# Substitutions in a minibinder against a FAS1-like dehydratase domain

The target is a bacterial FAS1-like dehydratase domain-containing protein.

Target sequence: MLTEEVTKLIGKSGQPMILEVERGAIRKFADAVGDKNPLYWDDEYARNSRYGSIIAPPGFFGWPVKWDSPMPFLPAIRDELIMALINAGYPRIVDGGIEFEFCQPVRFGDTLVAVAKISDIYTRESKGGTLVISVTETSYTNQHGTLVALACQTLINR

Starting binder: MDKRVKVRMMPGFDEETGKEVIIIESVKVIDEDGNEEELEVGDNPYSRARLVIVRTLDEVNDILEKENYLVVGVFPYEDGKLAVLLIRV

A model of the two together, with the target as the first chain:
């Protein structure tokens, strides 16, 4: 049975993180990973593509955080969740995977707002004892209020 | 992209190298009504979902110039390689 200190986190959102998609930032990111794709570099090529403009590489707006890219810090809300689970007696952390949903291309000039929310925390019994399963959803919306991406990270504590 | 794409990834283990790798568990395309179609991930030009292992992203550029793919994700792979997931939608 989960404590109130854990269950009160269900539905809690972190502070919004604002990501401005600038040409220079796209170029710097692409440069850092060695990506010479003309969609990220060449205005004329990108304008003539199906996207109509320079787009950001997939890893630009923070969703591949566990692959040691030059990404922003993990949302503080996830750190709060982890500490609450450790304090509740579940100190061993296991990565339960991540699911990305890509809804819209991200274009140069976009402003994205990323908000992480703890969408669920529940228990599951296993051969080795109780597992605490937690799901954190990060939504990315653009300056028009359109959802451009969703990331759902599952953590397992034991 | 005109349709939504959903990708589920899990940590995995390469027994030969002893290193953690990323496993692509599923790739789905979601239509405007919310119906999901799971794509088989292949490594050839006929695949709608294509996973390409490269040492640099320059190796993907020829594919992108010749084929109508979107780059969905770039992931670390063993030995400093990159796994690039491409979707034709």
């Amino acid at each position: 049975m989960l404590t109130e200190e854990v269950t009160k986190l269900i539905g809690k959102s972190g502070q919004p993180m604002i990501l401005e998609v600038e040409r220079g930032a796209i170029r710097k990111f692409a440069d850092a990973v060695g990506d010479k794709n003309p969609l990220y570099w060449d205005d004329e090529y990108a304008r003539n593509s199906r996207y109509g403009s320079i787009i950001a590489p997939p890893g630009f707006f923070g969703w591949p955080v566990k692959w040691d890219s030059p990404m922003p810090f993990l949302p503080a809300i996830r750190d709060e969740l982890i500490m609450a689970l450790i304090n509740a007696g579940y100190p061993r952390i296991v990565d339960g995977g991540i699911e990305f949903e890509f809804c819209q291309p991200v274009r140069f000039g976009d402003t994205l707002v990323a908000v992480a929310k703890i969408s669920d925390i529940y228990t599951r019994e296993s051969k080795g004892g109780t597992l605490v399963i937690s799901v954190t959803e990060t939504s990315y919306t653009n300056q028009h209020g359109t959802l451009v991406a969703l990331a759902c990270q599952t953590l397992i504590n034991r | 992209m005109d349709k939504r794409v959903k990708v589920r990834m899990m940590p995995g283990f390469d027994e030969e190298t002893g290193k953690e790798v990323i496993i692509i568990e599923s790739v789905k395309v979601i239509d405007e009504d919310g119906n999901e179609e799971e794509l088989e991930v292949g490594d050839n030009p006929y695949s709608r979902a294509r996973l390409v292992i490269v040492r640099t992203l320059d190796e993907v550029n020829d594919i992108l110039e010749k084929e109508n793919y979107l780059v969905v994700g770039v992931f670390p792979y063993e030995d400093g390689k990159l796994a690039v997931l491409l979707i034709r939608v």

All structures and binding outcomes here are computed, and none is an experimental measurement.

## Step 1: p.Lys6Thr, p.Arg8Gln, p.Asn61Met, p.Val72Ser

Binder Lys6 lies against target Glu99 and Glu101, while binder Arg8 touches Glu99 and hydrogen-bonds to the target's Gly96 backbone. Binder Asn61 and Val72 meet target Asn37 and Phe102, respectively.

In the prediction, the variant looks like a far worse binder than the starting design, which remains the incumbent. It cannot be placed reliably on the target. Removing positive charges beside glutamates may contribute, but no substitution is isolated.

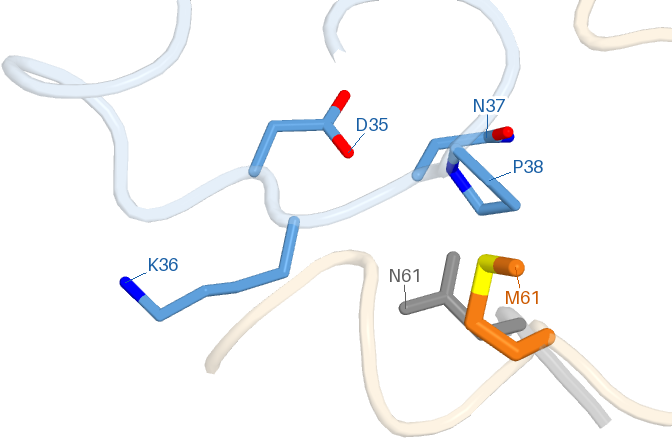
Binder p.Asn61Met laid onto the earlier pose, with the old side chain gray, the new one orange, and target Asp35, Lys36, Asn37 and Pro38 blue. Each close-up shows one of several predicted models, with close polar atoms joined by dashes; the text follows the consensus of the predictions, so the two can differ.

## Step 2: p.Arg4Met, p.Ile22Val, p.Ile30Leu

Binder Arg4 forms a salt bridge with target Glu101 and touches target Cys103. Binder Ile30 grazes the same glutamate, and Ile22 has no consistent partner.

Predicted affinity stands below that of the incumbent, which stays. The binding arrangement becomes uncertain. Methionine cannot form the salt bridge, which is one possible cause.

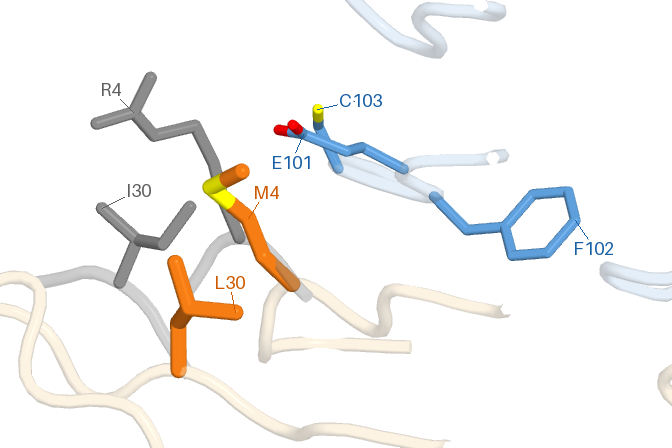
Binder p.Arg4Met and p.Ile30Leu with target Glu101, Phe102 and Cys103.

## Step 3: p.Asn61Leu

Asn61, on the binder's helix, rests against target Asn37.

The variant is predicted to preserve affinity, roughly, and is not adopted. The binder shifts and Leu61 finds no lasting contact, suggesting that the original contact contributes little.

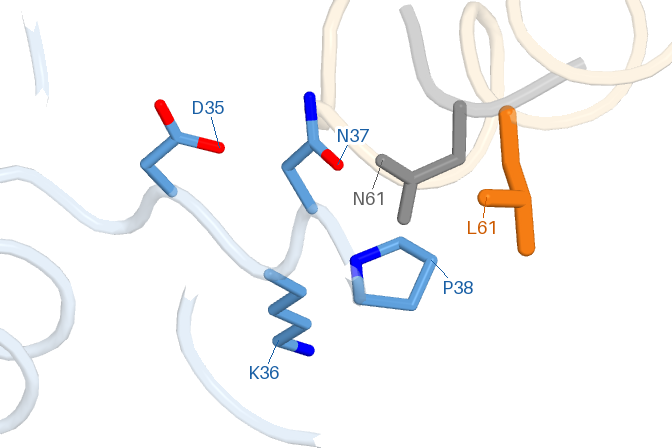
Binder p.Asn61Leu with target Asp35, Lys36, Asn37 and Pro38.

## Step 4: p.Arg4Leu, p.Arg8Phe, p.Asp58Ser, p.Glu65Ala

On the binder's first strand, Arg4 engages target Glu101 and Cys103, and Arg8 engages target Gly96 and Glu99. On its helix, Asp58 touches target Lys36 and Glu65 skims target Tyr45.

Modelled binding worsens, so the incumbent stays. No dependable pose emerges. As in steps 1 and 2, positive charge is removed opposite an acidic target strand, though the other changes could also matter.

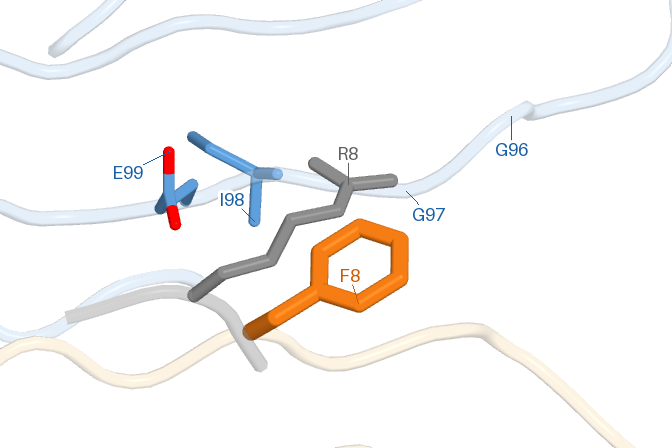
Binder p.Arg8Phe with target Gly96, Gly97, Ile98 and Glu99.

## Step 5: p.Arg8Thr, p.Ile22Tyr, p.Pro76Ile, p.Val89Ala

Binder Arg8 contacts target Gly96 and Glu99, and binder Pro76 sits against target Trp67. Binder Ile22 and Val89 have no regular partners.

Modelled with the target, the variant seems no different as a binder and is set aside. In a shifted pose, binder Thr8 hydrogen-bonds to target Glu99, while Tyr22 hydrogen-bonds to target Asp95 and touches target Lys66 and Ile98. Binder Ile76 disengages, Lys6 leaves target Glu101, and Leu57 leaves target Asp35. Gains and losses may cancel.

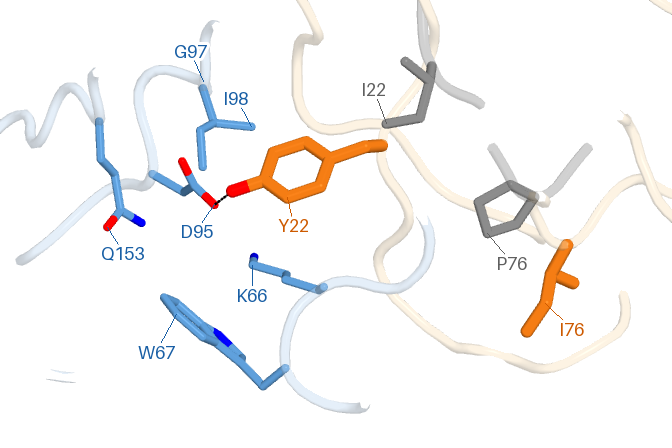
Binder p.Ile22Tyr and p.Pro76Ile with target Lys66, Trp67, Asp95 and Ile98.

## Step 6: p.Leu57Met

Leu57, on the binder's helix, leans on target Asp35.

The variant is computed to perform far better than the incumbent and replaces it. Met57 lies against target Val33 and Gly34. The pose shifts, bringing binder Val7 and Met9 onto target Trp63 and binder Asp58 into a salt bridge with target Lys36. Methionine is unbranched and more flexible than leucine, which plausibly lets the helix settle and improves the fit well beyond this position.

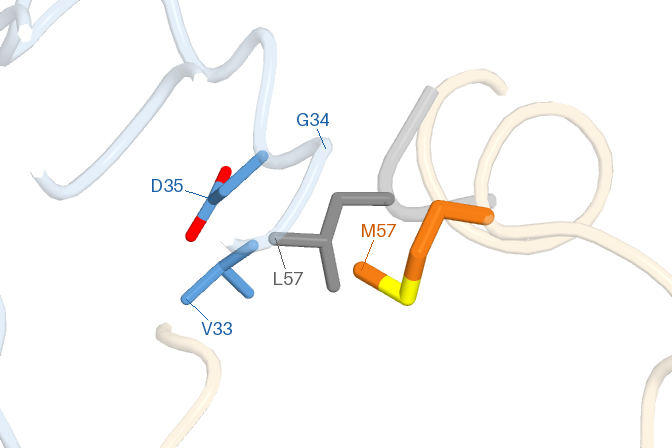
Binder p.Leu57Met with target Val33, Gly34 and Asp35.

## Step 7: p.Ile22Lys, p.Thr56Ile, p.Leu70Glu, p.Gly73Glu

Of these binder residues, only Leu70, on the fifth strand, consistently touches the target, at Pro58.

The variant looks like a better binder in the prediction, and all four substitutions carry forward. With the pose shifted again, binder Lys22 forms a salt bridge with target Asp95, touches target Val65 and hydrogen-bonds to its backbone. Binder Ile56 meets target Val33 and Gly34, and Glu70 pairs with target Arg50.

Binder Glu73 fits among target Pro58, Trp63 and Phe102, hydrogen-bonding to Trp63 and the target's Gly59 backbone, while binder Val7 and Met9 leave Trp63. Matching charges and new hydrogen bonds probably help, but the credit cannot be divided here.

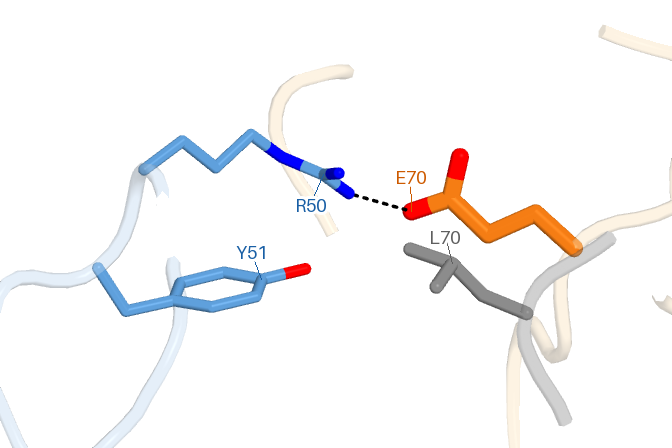
Binder p.Leu70Glu with target Arg50 and Tyr51, the old binder laid onto the new pose.

## Step 8: p.Lys22Ile

This reverts Lys22, on the binder's second strand, which links target Asp95 and Val65.

Predicted affinity stands far below the incumbent's, so lysine stays. Ile22 makes no stable contact. Binder Ile56, Glu73 and Phe75 also lose packing against target Val33, Trp63 and Val65, respectively. This isolates the value of Lys22, whose long, charged side chain can serve both a carboxylate and a backbone carbonyl, and probably steadies the wider interface.

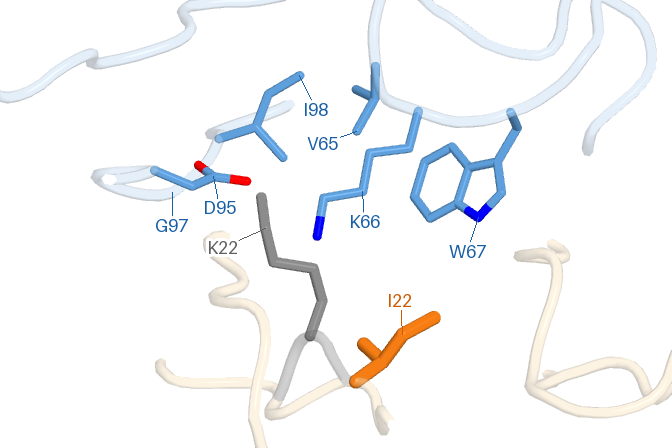
Binder p.Lys22Ile with target Val65, Lys66, Asp95 and Ile98.

## Step 9: p.Arg4Val, p.Ile30Lys, p.Val71Leu, p.Glu73Trp

Binder Arg4 pairs with target Glu101, which binder Ile30 only brushes. Binder Val71 touches target Pro58, and Glu73 hydrogen-bonds to target Gly59 and Trp63.

The variant is predicted to lower affinity sharply and is dropped. Val4 keeps contact with target Cys103 but loses the salt bridge, while Lys30 and Leu71 keep their predecessors' partners. Trp73 lies against target Pro58, Gly59, Gly62, Phe100 and Phe102 without glutamate's hydrogen bonds, and binder Lys22 releases target Val65. Added bulk apparently fails to make up for the lost polar interactions.

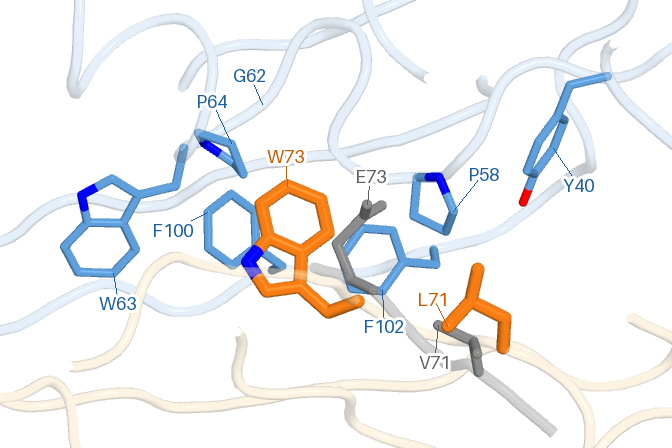
Binder p.Glu73Trp and p.Val71Leu with target Pro58, Gly62, Trp63, Phe100 and Phe102.

## Step 10: p.Arg4Leu, p.Met9Leu, p.Glu73Arg

Binder Arg4 pairs with target Glu101, and Glu73 bonds to target Gly59 and Trp63. Binder Met9 nestles among target Val65, Ile98 and Phe100, sharing a backbone hydrogen bond with Ile98.

Computed binding worsens greatly, and the incumbent stays. There is no trustworthy pose to inspect. Charge reversal at position 73 is a reasonable suspect, since arginine's side chain cannot accept hydrogen bonds as glutamate does.

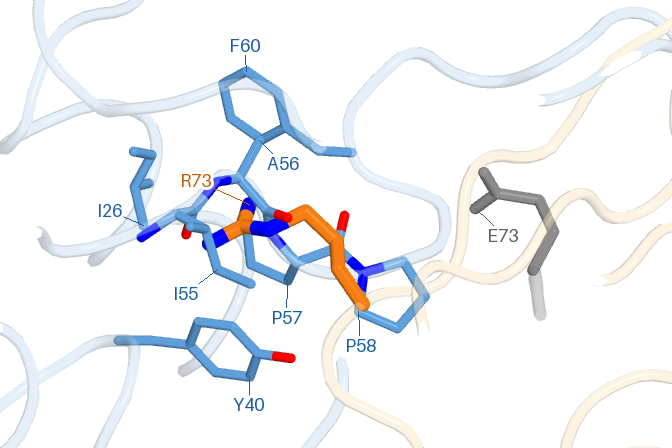
Binder p.Glu73Arg laid onto the earlier pose, with target Tyr40, Pro57, Pro58 and Phe60.

## Step 11: p.Arg4Trp, p.Lys22Arg, p.Glu73Asp

Binder Arg4 and Lys22 form salt bridges with target Glu101 and Asp95, respectively, while binder Glu73 reaches target Gly59 and Trp63.

The modelled variant seems a far weaker binder and is discarded. Its placement is unresolved. Positions 22 and 73 keep their charges, so length and shape may matter there, although replacing Arg4 could also explain the drop.

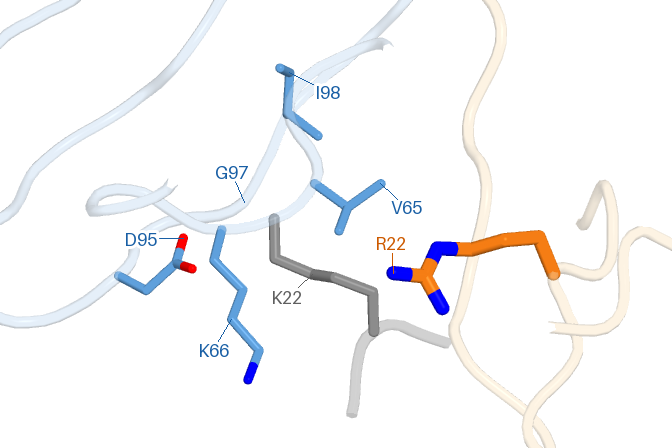
Binder p.Lys22Arg laid onto the earlier pose, with target Val65, Lys66, Asp95 and Ile98.

## Step 12: p.Val74Lys

Val74, on the binder's fifth strand, sits against target Pro58.

The variant is predicted to perform far worse than the incumbent, which stays. Lys74 reaches target Phe29, Val33, Pro58 and Gly59, but binder Lys22 loses target Val65 and binder Ile56 loses Val33. A long side chain with an unpaired charge probably suits this nonpolar patch poorly and disturbs other contacts.

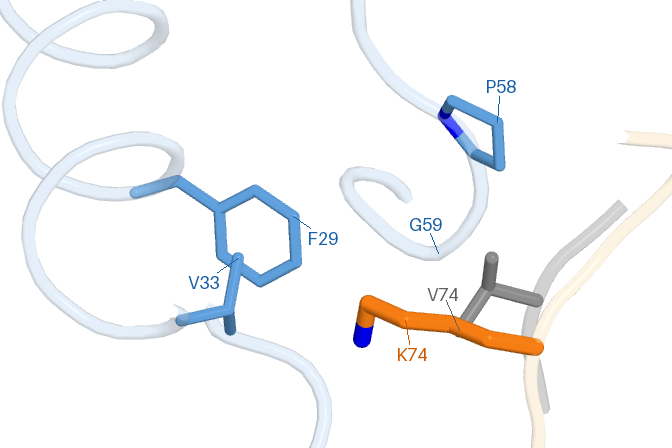
Binder p.Val74Lys with target Phe29, Val33, Pro58 and Gly59.

## Step 13: p.Met9Tyr, p.Lys22Gln, p.Met57Gln, p.Val74Met

Binder Met9 touches target Val65, Ile98 and Phe100, and Lys22 links target Val65 and Asp95. Binder Met57 meets target Val33 and Asp35, and Val74 meets target Pro58.

This looks like a far worse binder in the prediction and is not kept. Tyr9 retains Ile98 and Phe100 but loses Val65, and Gln22 disengages. Gln57 keeps a backbone hydrogen bond to Val33 without packing against it, while Met74 extends to that valine. Binder Glu73 loses packing against target Pro58 and Trp63. Given step 8, losing Lys22 probably contributes.

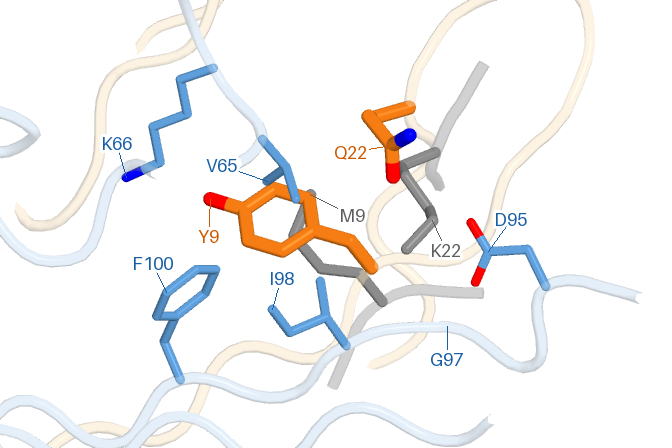
Binder p.Met9Tyr and p.Lys22Gln with target Val65, Asp95, Ile98 and Phe100.

## Step 14: p.Val7Leu, p.Pro11Asn, p.Val74Gln

Binder Val7 shares a backbone hydrogen bond with target Phe100 and touches target Phe102. Binder Pro11 and Val74 rest on target Asp95 and Pro58, respectively.

Expected affinity stands below that of the incumbent, which remains. Leu7 keeps valine's contacts, Asn11 hydrogen-bonds to Asp95, and Gln74 hydrogen-bonds to the Pro58 backbone. However, binder Lys22 loses its salt bridge and backbone hydrogen bond, and Ile56 leaves target Val33. Asn11 may compete with Lys22 for the aspartate, or the larger Gln74 may disturb the fit.

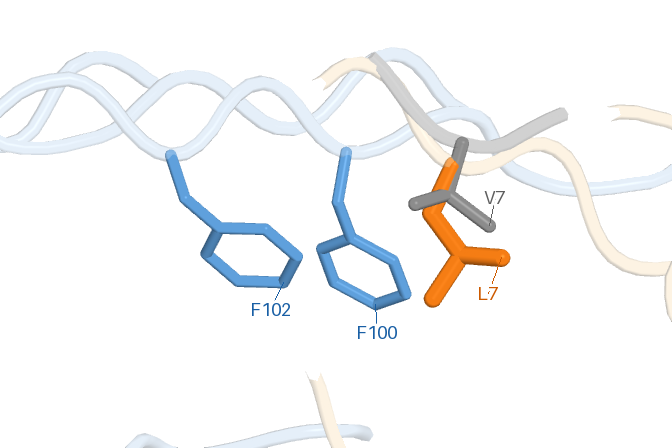
Binder p.Val7Leu with target Phe100 and Phe102.

## Step 15: p.Met9Tyr, p.Lys22Thr, p.Ile30Val

Binder Met9 sits among target Val65, Ile98 and Phe100. Binder Lys22 holds target Val65 and Asp95, and Ile30 grazes target Glu101.

The variant is predicted to be strongly affinity-lowering and is dropped. The pose shifts, Tyr9 again misses Val65, and neither Thr22 nor Val30 keeps a contact. Binder Glu70 loses its salt bridge to target Arg50, and Glu73 its hydrogen bond to target Trp63. The missing lysine is again a likely cause, leaving tyrosine's own effect unknown.

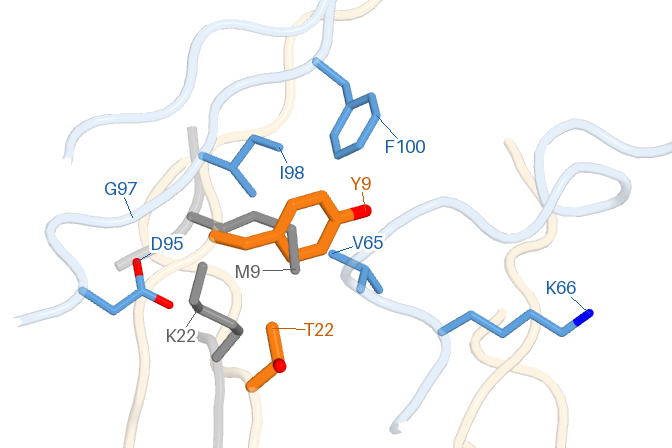
Binder p.Met9Tyr and p.Lys22Thr with target Val65, Asp95, Ile98 and Phe100.

## Step 16: p.Ile56Val, p.Val71Ile, p.Val74Ala

Ile56, in a binder loop, contacts target Val33 and Gly34. Binder Val71 and Val74 both touch target Pro58.

Predicted binding improves, and the variant becomes the incumbent. Val56 only skims its partners, while Ile71 and Ala74 retain Pro58. Binder Met57 now reaches that proline too, and Asp58 gains packing against target Lys36. Smaller side chains at 56 and 74 may let the helix sit closer. That fits the losses in every variant with a larger residue at 74, although alanine is never tested alone.

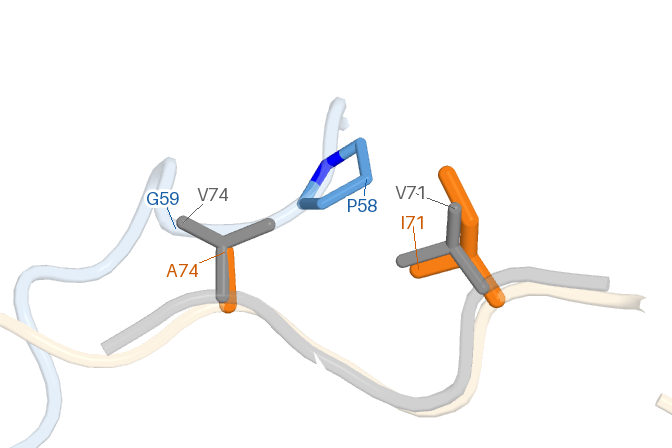
Binder p.Val74Ala and p.Val71Ile with target Pro58 and Gly59.

## Step 17: p.Ile87Leu

Ile87, on the binder's sixth strand, has no persistent target contact.

The variant is computed to perform about on par with the incumbent, which is retained. Leu87 also stays clear of the target, which likely explains the lack of effect.

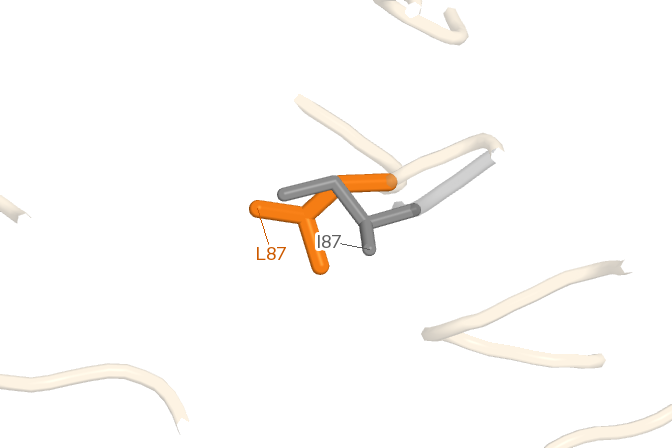
Binder p.Ile87Leu, with no target residue near enough to draw.

## The resulting design

The best design overall comes from step 16 and is predicted to bind far better than the start. Relative to that start, it carries p.Ile22Lys, p.Thr56Val, p.Leu57Met, p.Leu70Glu, p.Val71Ile, p.Gly73Glu and p.Val74Ala.

Final binder: MDKRVKVRMMPGFDEETGKEVKIIESVKVIDEDGNEEELEVGDNPYSRARLVIVRVMDEVNDILEKENYEIVEAFPYEDGKLAVLLIRV

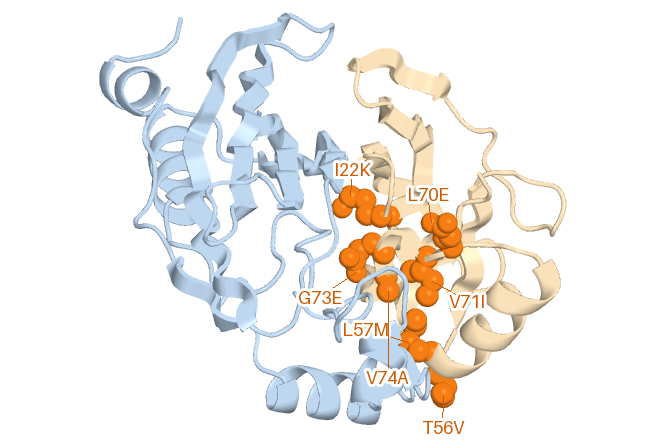
The final complex, with the target pale blue, the binder pale orange, and side chains that differ from the start as orange spheres.

## What this target wants from a binder

The predictions favor strand pairing, with the backbones of binder Val5, Val7 and Met9 bonded to target Phe102, Phe100 and Ile98. Alongside, binder Arg4 complements target Glu101. Every variant replacing that arginine fares worse, though none changes it alone.

The clearest side-chain preferences are for flexible, nonpolar methionine at binder position 57, against target Val33, Asp35 and Pro58, and lysine at 22, linking target Asp95 to the Val65 backbone.

On the binder's fifth strand, grouped substitutions support glutamate at 70 opposite target Arg50, and glutamate at 73 bonding to target Gly59 and Trp63. Nonpolar binder Ile71, Val72, Ala74 and Phe75 cover the patch around target Pro58, Trp63 and Phe102, with a small residue preferred at 74.

The predictions argue against replacing binder Lys22 or putting lysine at 74 and, less directly, against changing Glu73 or stripping positive charge from the first strand. They do not favor new contacts that come at the expense of these salt bridges and hydrogen bonds.